Biochemist: A tryptophan on a helix sits amid this site on UPF0102 protein DCY07_01960, from Alphaproteobacteria.

The target is: MSKQAPHRTTRQKRGLLSYRRGHIAEFQCRIALWLKGYRIIAARYKTHQGEIDLIATRGNTLAFIEVKARRDQLAAAEAVTEAQKARLARTGNLFLARQRGFSRFTIRFDCMIVLPWRWPIHIENAFSPPTI

The starting nanobody, numbered sequentially, is: QVQLVESGGSLVQPGGSLRLSCAASGRTSSIDVYGWFRQAPGKEREFVAAILTSGGSTNYADSAKGRFTLSRDNTKNTVYLQMNSLKPDDTAVYYCAALTKSQIESVDGGGGYWGQGTQVTVSS

In silico complex, binder last:
Amino acid sequence: MSKQAPHRTTRQKRGLLSYRRGHIAEFQCRIALWLKGYRIIAARYKTHQGEIDLIATRGNTLAFIEVKARRDQLAAAEAVTEAQKARLARTGNLFLARQRGFSRFTIRFDCMIVLPWRWPIHIENAFSPPTI
Amino acid sequence: QVQLVESGGSLVQPGGSLRLSCAASGRTSSIDVYGWFRQAPGKEREFVAAILTSGGSTNYADSAKGRFTLSRDNTKNTVYLQMNSLKPDDTAVYYCAALTKSQIESVDGGGGYWGQGTQVTVSS
């Protein structure tokens, strides 16, 4: 028995809602980072190898940040996938190759988790980049 | 284009209470978050409490939870920090700060609007 194909309008609405939640989540993360003394130096940094949601500095640390917008705490507990880690690492390395001034910085890979109507959870050093 | 003026700082005994006010003027409709920060002599400025203008969600530093309450009066463009059970460690200059939507979206990281601060001294 074949599954019924989803209605095109329903799929478009789900995609739009997902986009809006991601945009709102990023906005909330920027506020949370400001409260912690970070300076945002790039957002939605896109390359042919991938995209980094936020790049921020505080003191001598440069953090590449993956933002996860989730509906509930159960979904928020899911780990960053290996594919996401690899993409973040490749894109971060390209950022460092293109940008001067970060050679003495400590590089960190963070995750920020955003639930509805909650302040973001900031997980510093959420992962080490996978070996390529 | 936004100006913030703090008031209410005073000398108070340990265990006492104070209410700080931050009055915003100028293009206040663009403000998305208000925050309170503090800086003790010889220490770095630290976060105390923040409130989102949309929905009124609050966030508190661990040192403030259970003792401080942040609230906002929309009609007066004013935020308040009610500080109870004050301790000598709460002695600092308290700063009000605000971010607009455009500053939050800025890549070069606008530092926000800041008041000049109000002194709180808790001394036995």

Structural biologist: That is target Trp34, near Phe27, Ile31, Leu35 and a loop bearing Trp119. All structures here, and the outcomes derived by comparing them, are computed rather than measured.

Biochemist: Binder Gly110 grazes target Trp34, and Gly111 makes a backbone hydrogen bond to it. Does Gly110Ser with Gly111Ala sacrifice predicted binding strength?

Structural biologist: No, predicted strength is preserved. That bond disappears, but binder Ser106 gains a backbone hydrogen bond to target Arg30, perhaps compensating. The starting design stays.

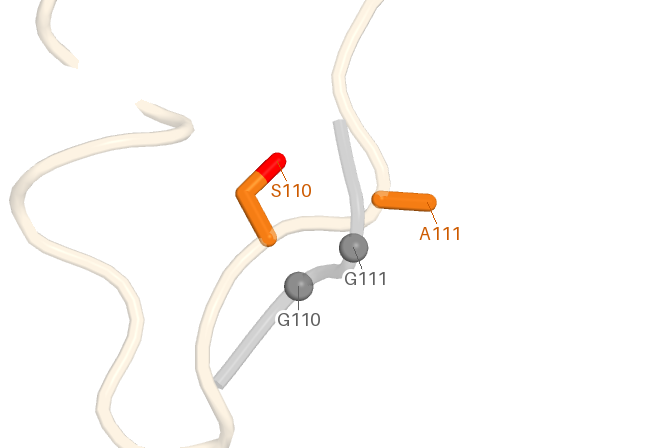
Gly110Ser and Gly111Ala, with old side chains gray, new ones orange and target residues, when drawn, blue. Dashes in these pictures mark polar contacts in a single prediction; the text goes by what most predictions agree on, which may be fewer bonds.

Biochemist: Binder Val33 rests against target Ile31 and Trp34, while Ser106 brushes target Arg30. Would Val33Tyr with Ser106Trp leave modelled binding unaffected?

Structural biologist: No, it would drop sharply, with no reliable pose predicted. Either ring may be too bulky.

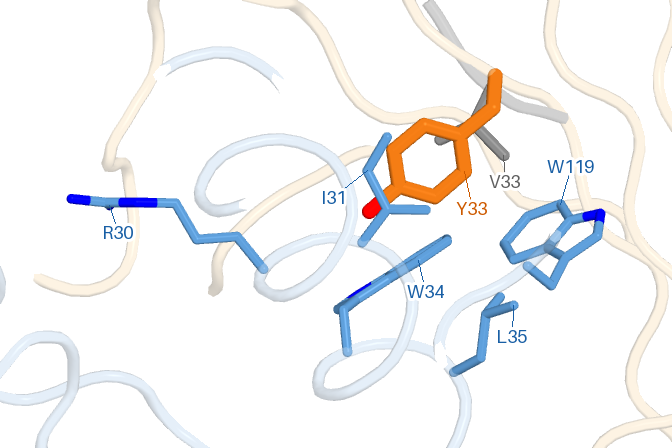
Val33Tyr with target Ile31, Trp34 and Leu35.

Biochemist: Binder Ser57 skims target Trp117 and Trp119, and Asp108 skims target Arg39 and Ile40. Will Ser57His and Asp108Glu, plus Gly111Tyr beside Trp34, strengthen predicted engagement?

Structural biologist: No, it is predicted to weaken. Tyr111 packs against and hydrogen-bonds to Arg39, but His57 finds no lasting partner and binder Phe37 loses Trp34. The losses may outweigh the gain.

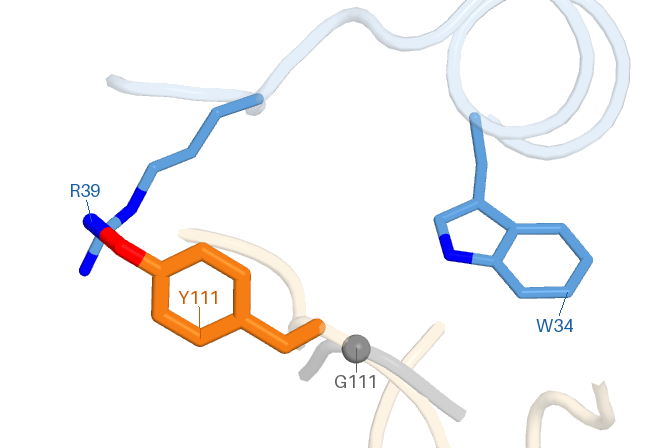
Gly111Tyr with target Trp34 and Arg39.

Biochemist: Binder Ala98 grazes Trp34, Glu105 contacts Phe27 and Arg30, and Val107 meets target Ile41. Are Ala98Val, Glu105Gln and Val107Ile a gain or a loss?

Structural biologist: Seemingly a gain in predicted binding, making this the best design so far, on which new mutations build. Gln105 loses the backbone hydrogen bond to Arg30, but Ile107 also reaches target Ala42 and Ala43. Covering more of that nonpolar strand plausibly helps, though no mutation is isolated.

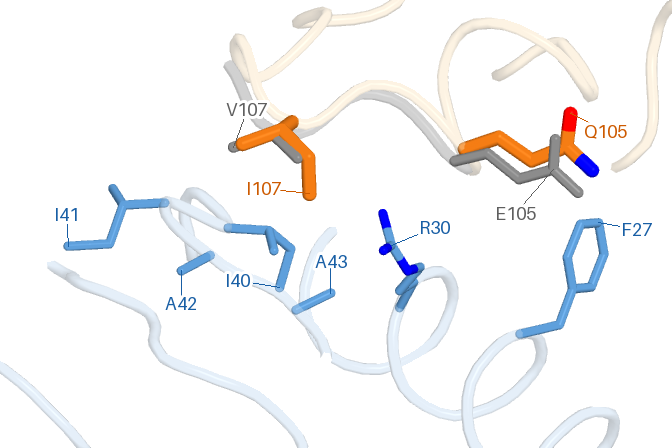
Val107Ile and Glu105Gln with target Phe27, Arg30 and Ile40 through Ala43.

Biochemist: Now binder Ala50 touches Leu35, Ser57 hydrogen-bonds to Trp119, and Ser106 brushes Arg30. Suppose someone swaps in Ala50Ser, Ser57Gly and Ser106Trp. Is that an upgrade?

Structural biologist: No, a large predicted downgrade, without a dependable pose. Trp106 recurs, but a polar serine against leucine, or losing Ser57's hydroxyl, could also hurt.

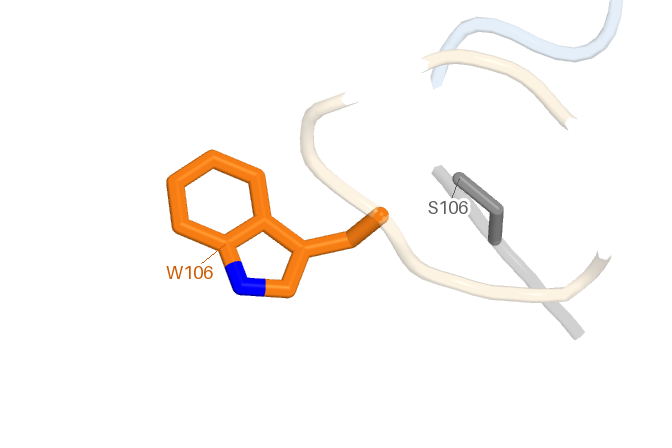
Ser106Trp on the binder.

Biochemist: Binder Asp32 lies against Phe27 and Ala97 against Trp34, which Val98 grazes. Do Asp32Ile, Ala97Leu and Val98Leu sacrifice computed strength?

Structural biologist: Yes, much computed strength is lost, and the binder's placement becomes uncertain. Two leucines may crowd the tryptophan.

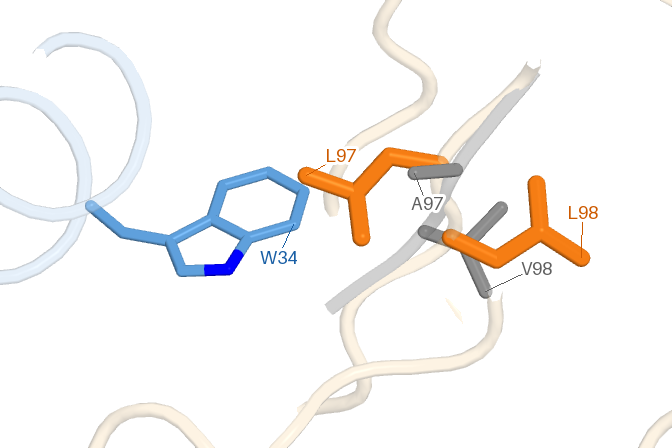
Ala97Leu and Val98Leu with target Trp34.

Biochemist: Binder Asn59 leans on Trp119 and Leu99 on Trp34, while Gly110 has no regular contact. Would Asn59Leu, Leu99Arg and Gly110Phe leave predicted binding unaffected?

Structural biologist: No, predicted binding would fall steeply. Burying a charge beside Trp34 could be costly, but no trustworthy structure confirms that.

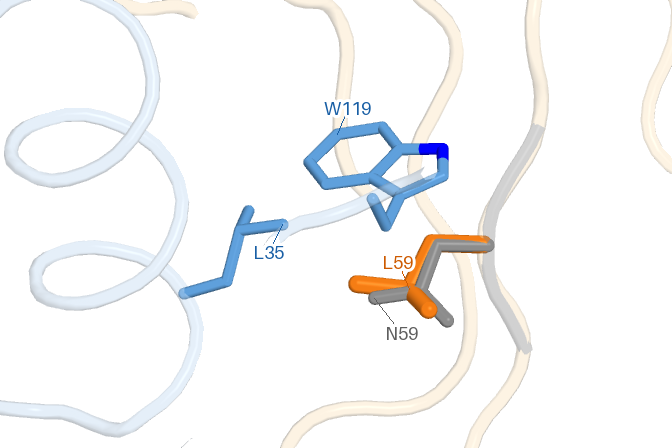
Asn59Leu with target Leu35 and Trp119.

Biochemist: Will Ala50Leu, at the Leu35 contact, and Ser106Gln, at the fringe of Arg30, let the modelled binder engage more strongly?

Structural biologist: No, far less strongly in the prediction, and no convincing complex emerges. Both replacements of Ala50 accompany losses, suggesting a snug nonpolar spot, although position 106 changes each time too.

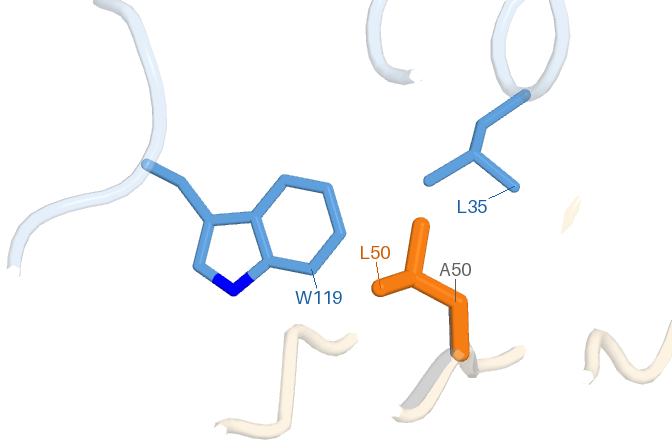
Ala50Leu with target Leu35 and Trp119.

Biochemist: Asn59Phe and Leu99Met alter contacts with Trp119 and Trp34, respectively. A gain or a loss?

Structural biologist: Seemingly a heavy loss in predicted binding. The pose is too doubtful to explain it, but offering a ring to a tryptophan evidently guarantees nothing.

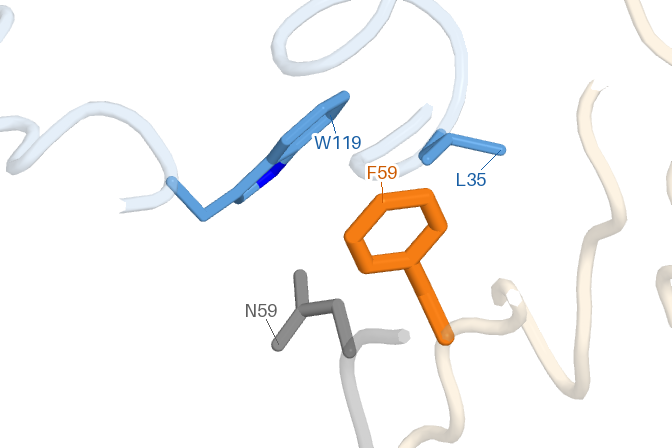
Asn59Phe with target Leu35 and Trp119.

Biochemist: Suppose Val33Tyr goes in against Ile31 and Trp34, Asn59Trp against Trp119, and Gly109Met where there is no stable contact. An upgrade?

Structural biologist: No, a severe computed downgrade, with the docking unresolved. Positions 33 and 59 already meet the target and may lack room for rings.

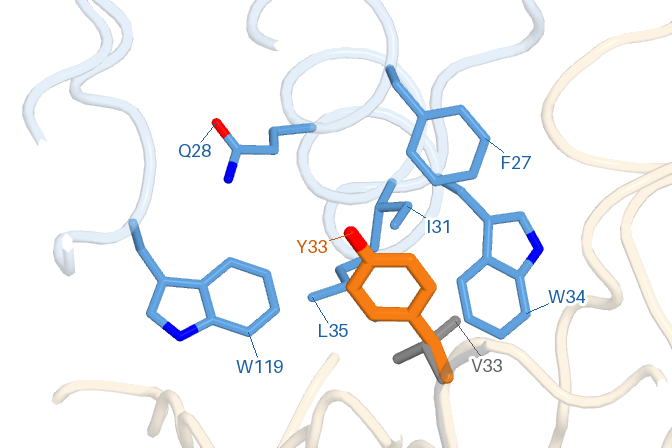
Val33Tyr with target Phe27, Ile31, Trp34 and Leu35.

Biochemist: Binder Lys101 lies along Phe27, and Gly111 has its backbone bond to Trp34. Do Lys101Met and Gly111Leu sacrifice predicted strength?

Structural biologist: Yes, predicted strength falls. The bond survives and Leu99 gains Ile31, but Met101 hardly reaches Phe27 and Ile107 loses Ala43. Lysine's long hydrocarbon stem may suit that ring better.

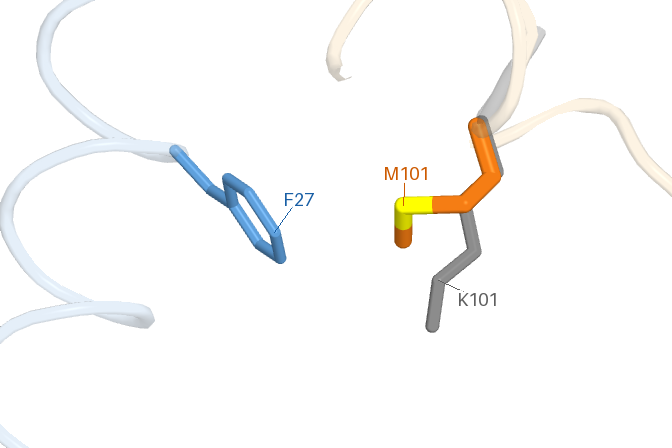
Lys101Met with target Phe27.

Biochemist: Is it true that Asp32Trp, at Phe27, with Val98Ile and Leu99Ile, both beside Trp34, would leave computed binding unaffected?

Structural biologist: No, computed binding would plunge, leaving no credible arrangement. Tryptophan's bulk or isoleucine's branching near the backbone might spoil the fit.

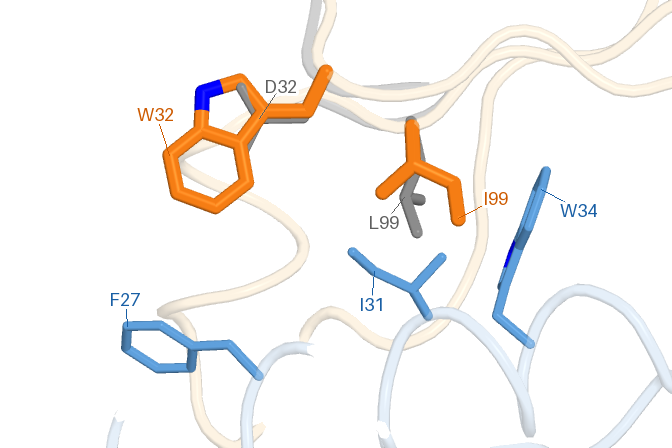
Leu99Ile and Asp32Trp with target Phe27, Ile31 and Trp34.

Biochemist: Will Asn59Trp and Leu99Trp, replacing residues that touch Trp119 and Trp34, tighten predicted engagement?

Structural biologist: No, engagement is expected to be far weaker, with no settled pose. The target's own tryptophans probably leave little space for more.

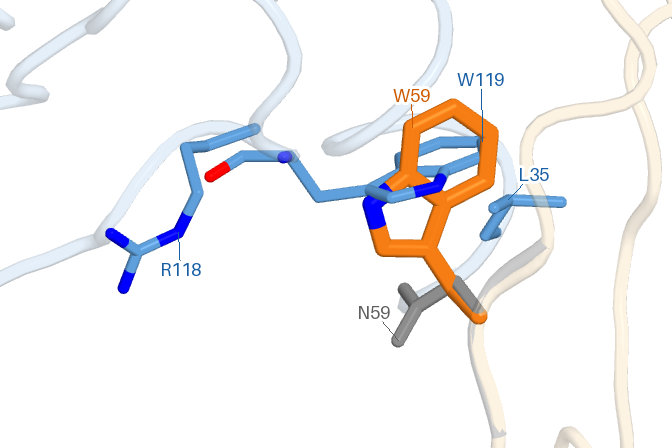
Asn59Trp with target Leu35, Arg118 and Trp119.

Biochemist: Binder Leu99 meets Trp34, Lys101 meets Phe27, and Asp108 borders Arg39. Are Leu99Asp, Lys101Val and Asp108Ala a gain or a loss?

Structural biologist: Seemingly a large predicted loss, and the new contacts cannot be trusted. A carboxylate may be poorly hydrated against Trp34, and valine may fall short of Phe27.

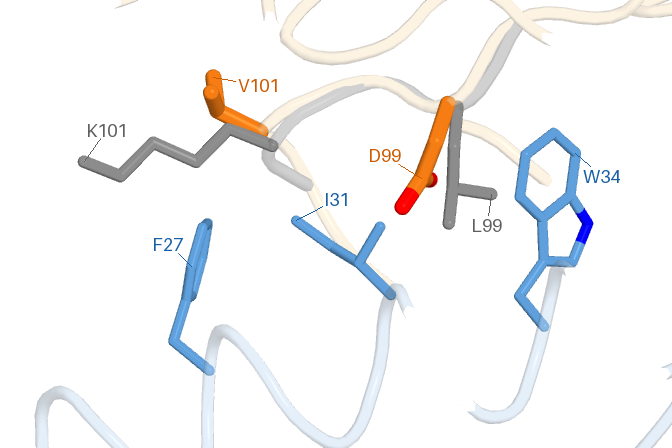
Leu99Asp and Lys101Val with target Phe27, Ile31 and Trp34.

Biochemist: Suppose someone swaps in Asp32Gln, at the Phe27 contact, and Gly110Glu, where nothing touches consistently. An upgrade?

Structural biologist: Yes, a predicted upgrade, carried forward as the best design so far. Gln32 keeps Phe27, Glu110 finds no steady partner, and Gln105 loses Phe27, so the contacts don't explain the gain.

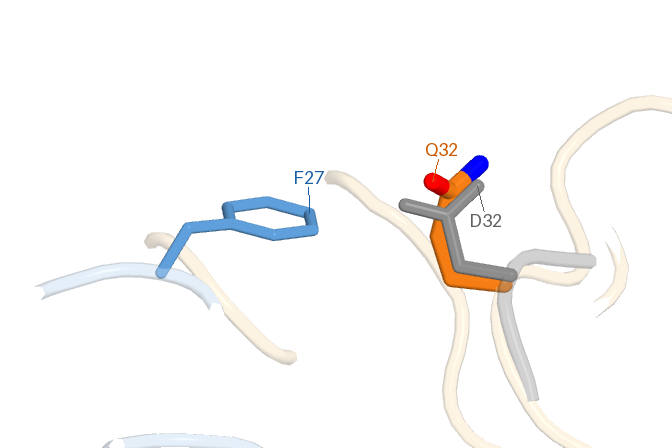
Asp32Gln with target Phe27.

Biochemist: Here binder Ser57 hydrogen-bonds to Trp119, Leu99 touches Trp34, and Asp108 makes backbone hydrogen bonds with Arg39 and Ile40. Do Ser57Ile, Leu99Ala and Asp108Gly sacrifice predicted strength?

Structural biologist: No, predicted strength improves, and all three are kept. Ile57 spreads across target Trp117, Arg118 and Trp119, Ala99 still touches Trp34, and Gly108 retains the Ile40 bond.

Elsewhere in the binder, Val33 gains Leu35, Ile104 gains Trp34 and Gln105 regains Phe27, while Phe37 and Ala97 lose Trp34 and Thr58 loses its bond to Trp119. Isoleucine may suit the aromatic loop while the smaller residues let the interface resettle, but their effects can't be separated.

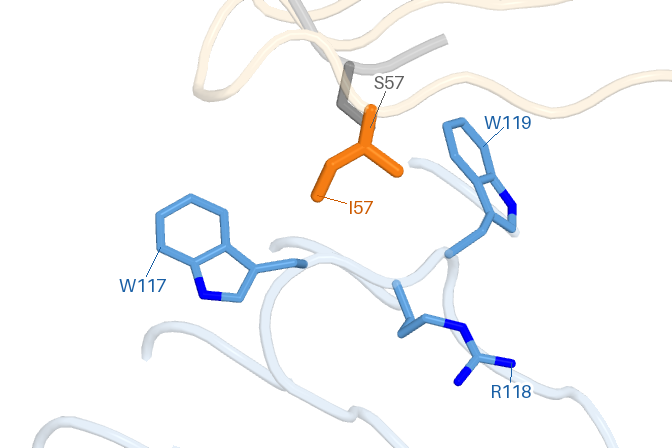
Ser57Ile with target Trp117, Arg118 and Trp119.

Biochemist: Which design is best overall?

Structural biologist: That one, with a confidently modelled interface and far better predicted binding than the start. It carries Asp32Gln, Ser57Ile, Ala98Val, Leu99Ala, Glu105Gln, Val107Ile, Asp108Gly and Gly110Glu.

Its sequence is: QVQLVESGGSLVQPGGSLRLSCAASGRTSSIQVYGWFRQAPGKEREFVAAILTSGGITNYADSAKGRFTLSRDNTKNTVYLQMNSLKPDDTAVYYCAVATKSQIQSIGGEGGYWGQGTQVTVSS

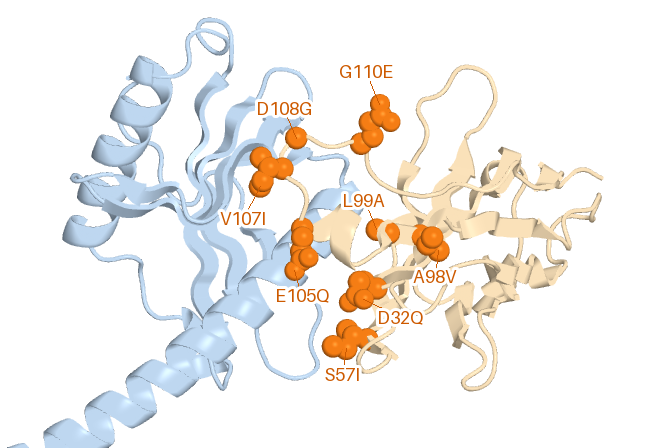
The final complex, with the target pale blue, the binder pale orange and side chains changed from the start as orange spheres.

Biochemist: What does this target want from a binder?

Structural biologist: The predictions favor closely fitted nonpolar packing. Binder Val33, Phe37, Phe47, Ala50, Leu52, Ala99 and Ile104 cover the helix at target Ile31, Trp34 and Leu35, while the long polar side chains of Gln32, Lys101 and Gln105 flank target Phe27. Isoleucine seems to suit binder position 57, against the tryptophan loop, and 107, against the strand. Backbone hydrogen bonds tie binder positions 104 and 105 to target Arg30, and 108 to target Ile40.

The predictions disfavor designs with rings at binder positions 33, 59 or 106, replacements for Ala50 or Lys101, or bulk at 111. At 99, alanine is the only replacement tried that appears in an improved design. Because the mutations always come in groups, each of these preferences remains an inference.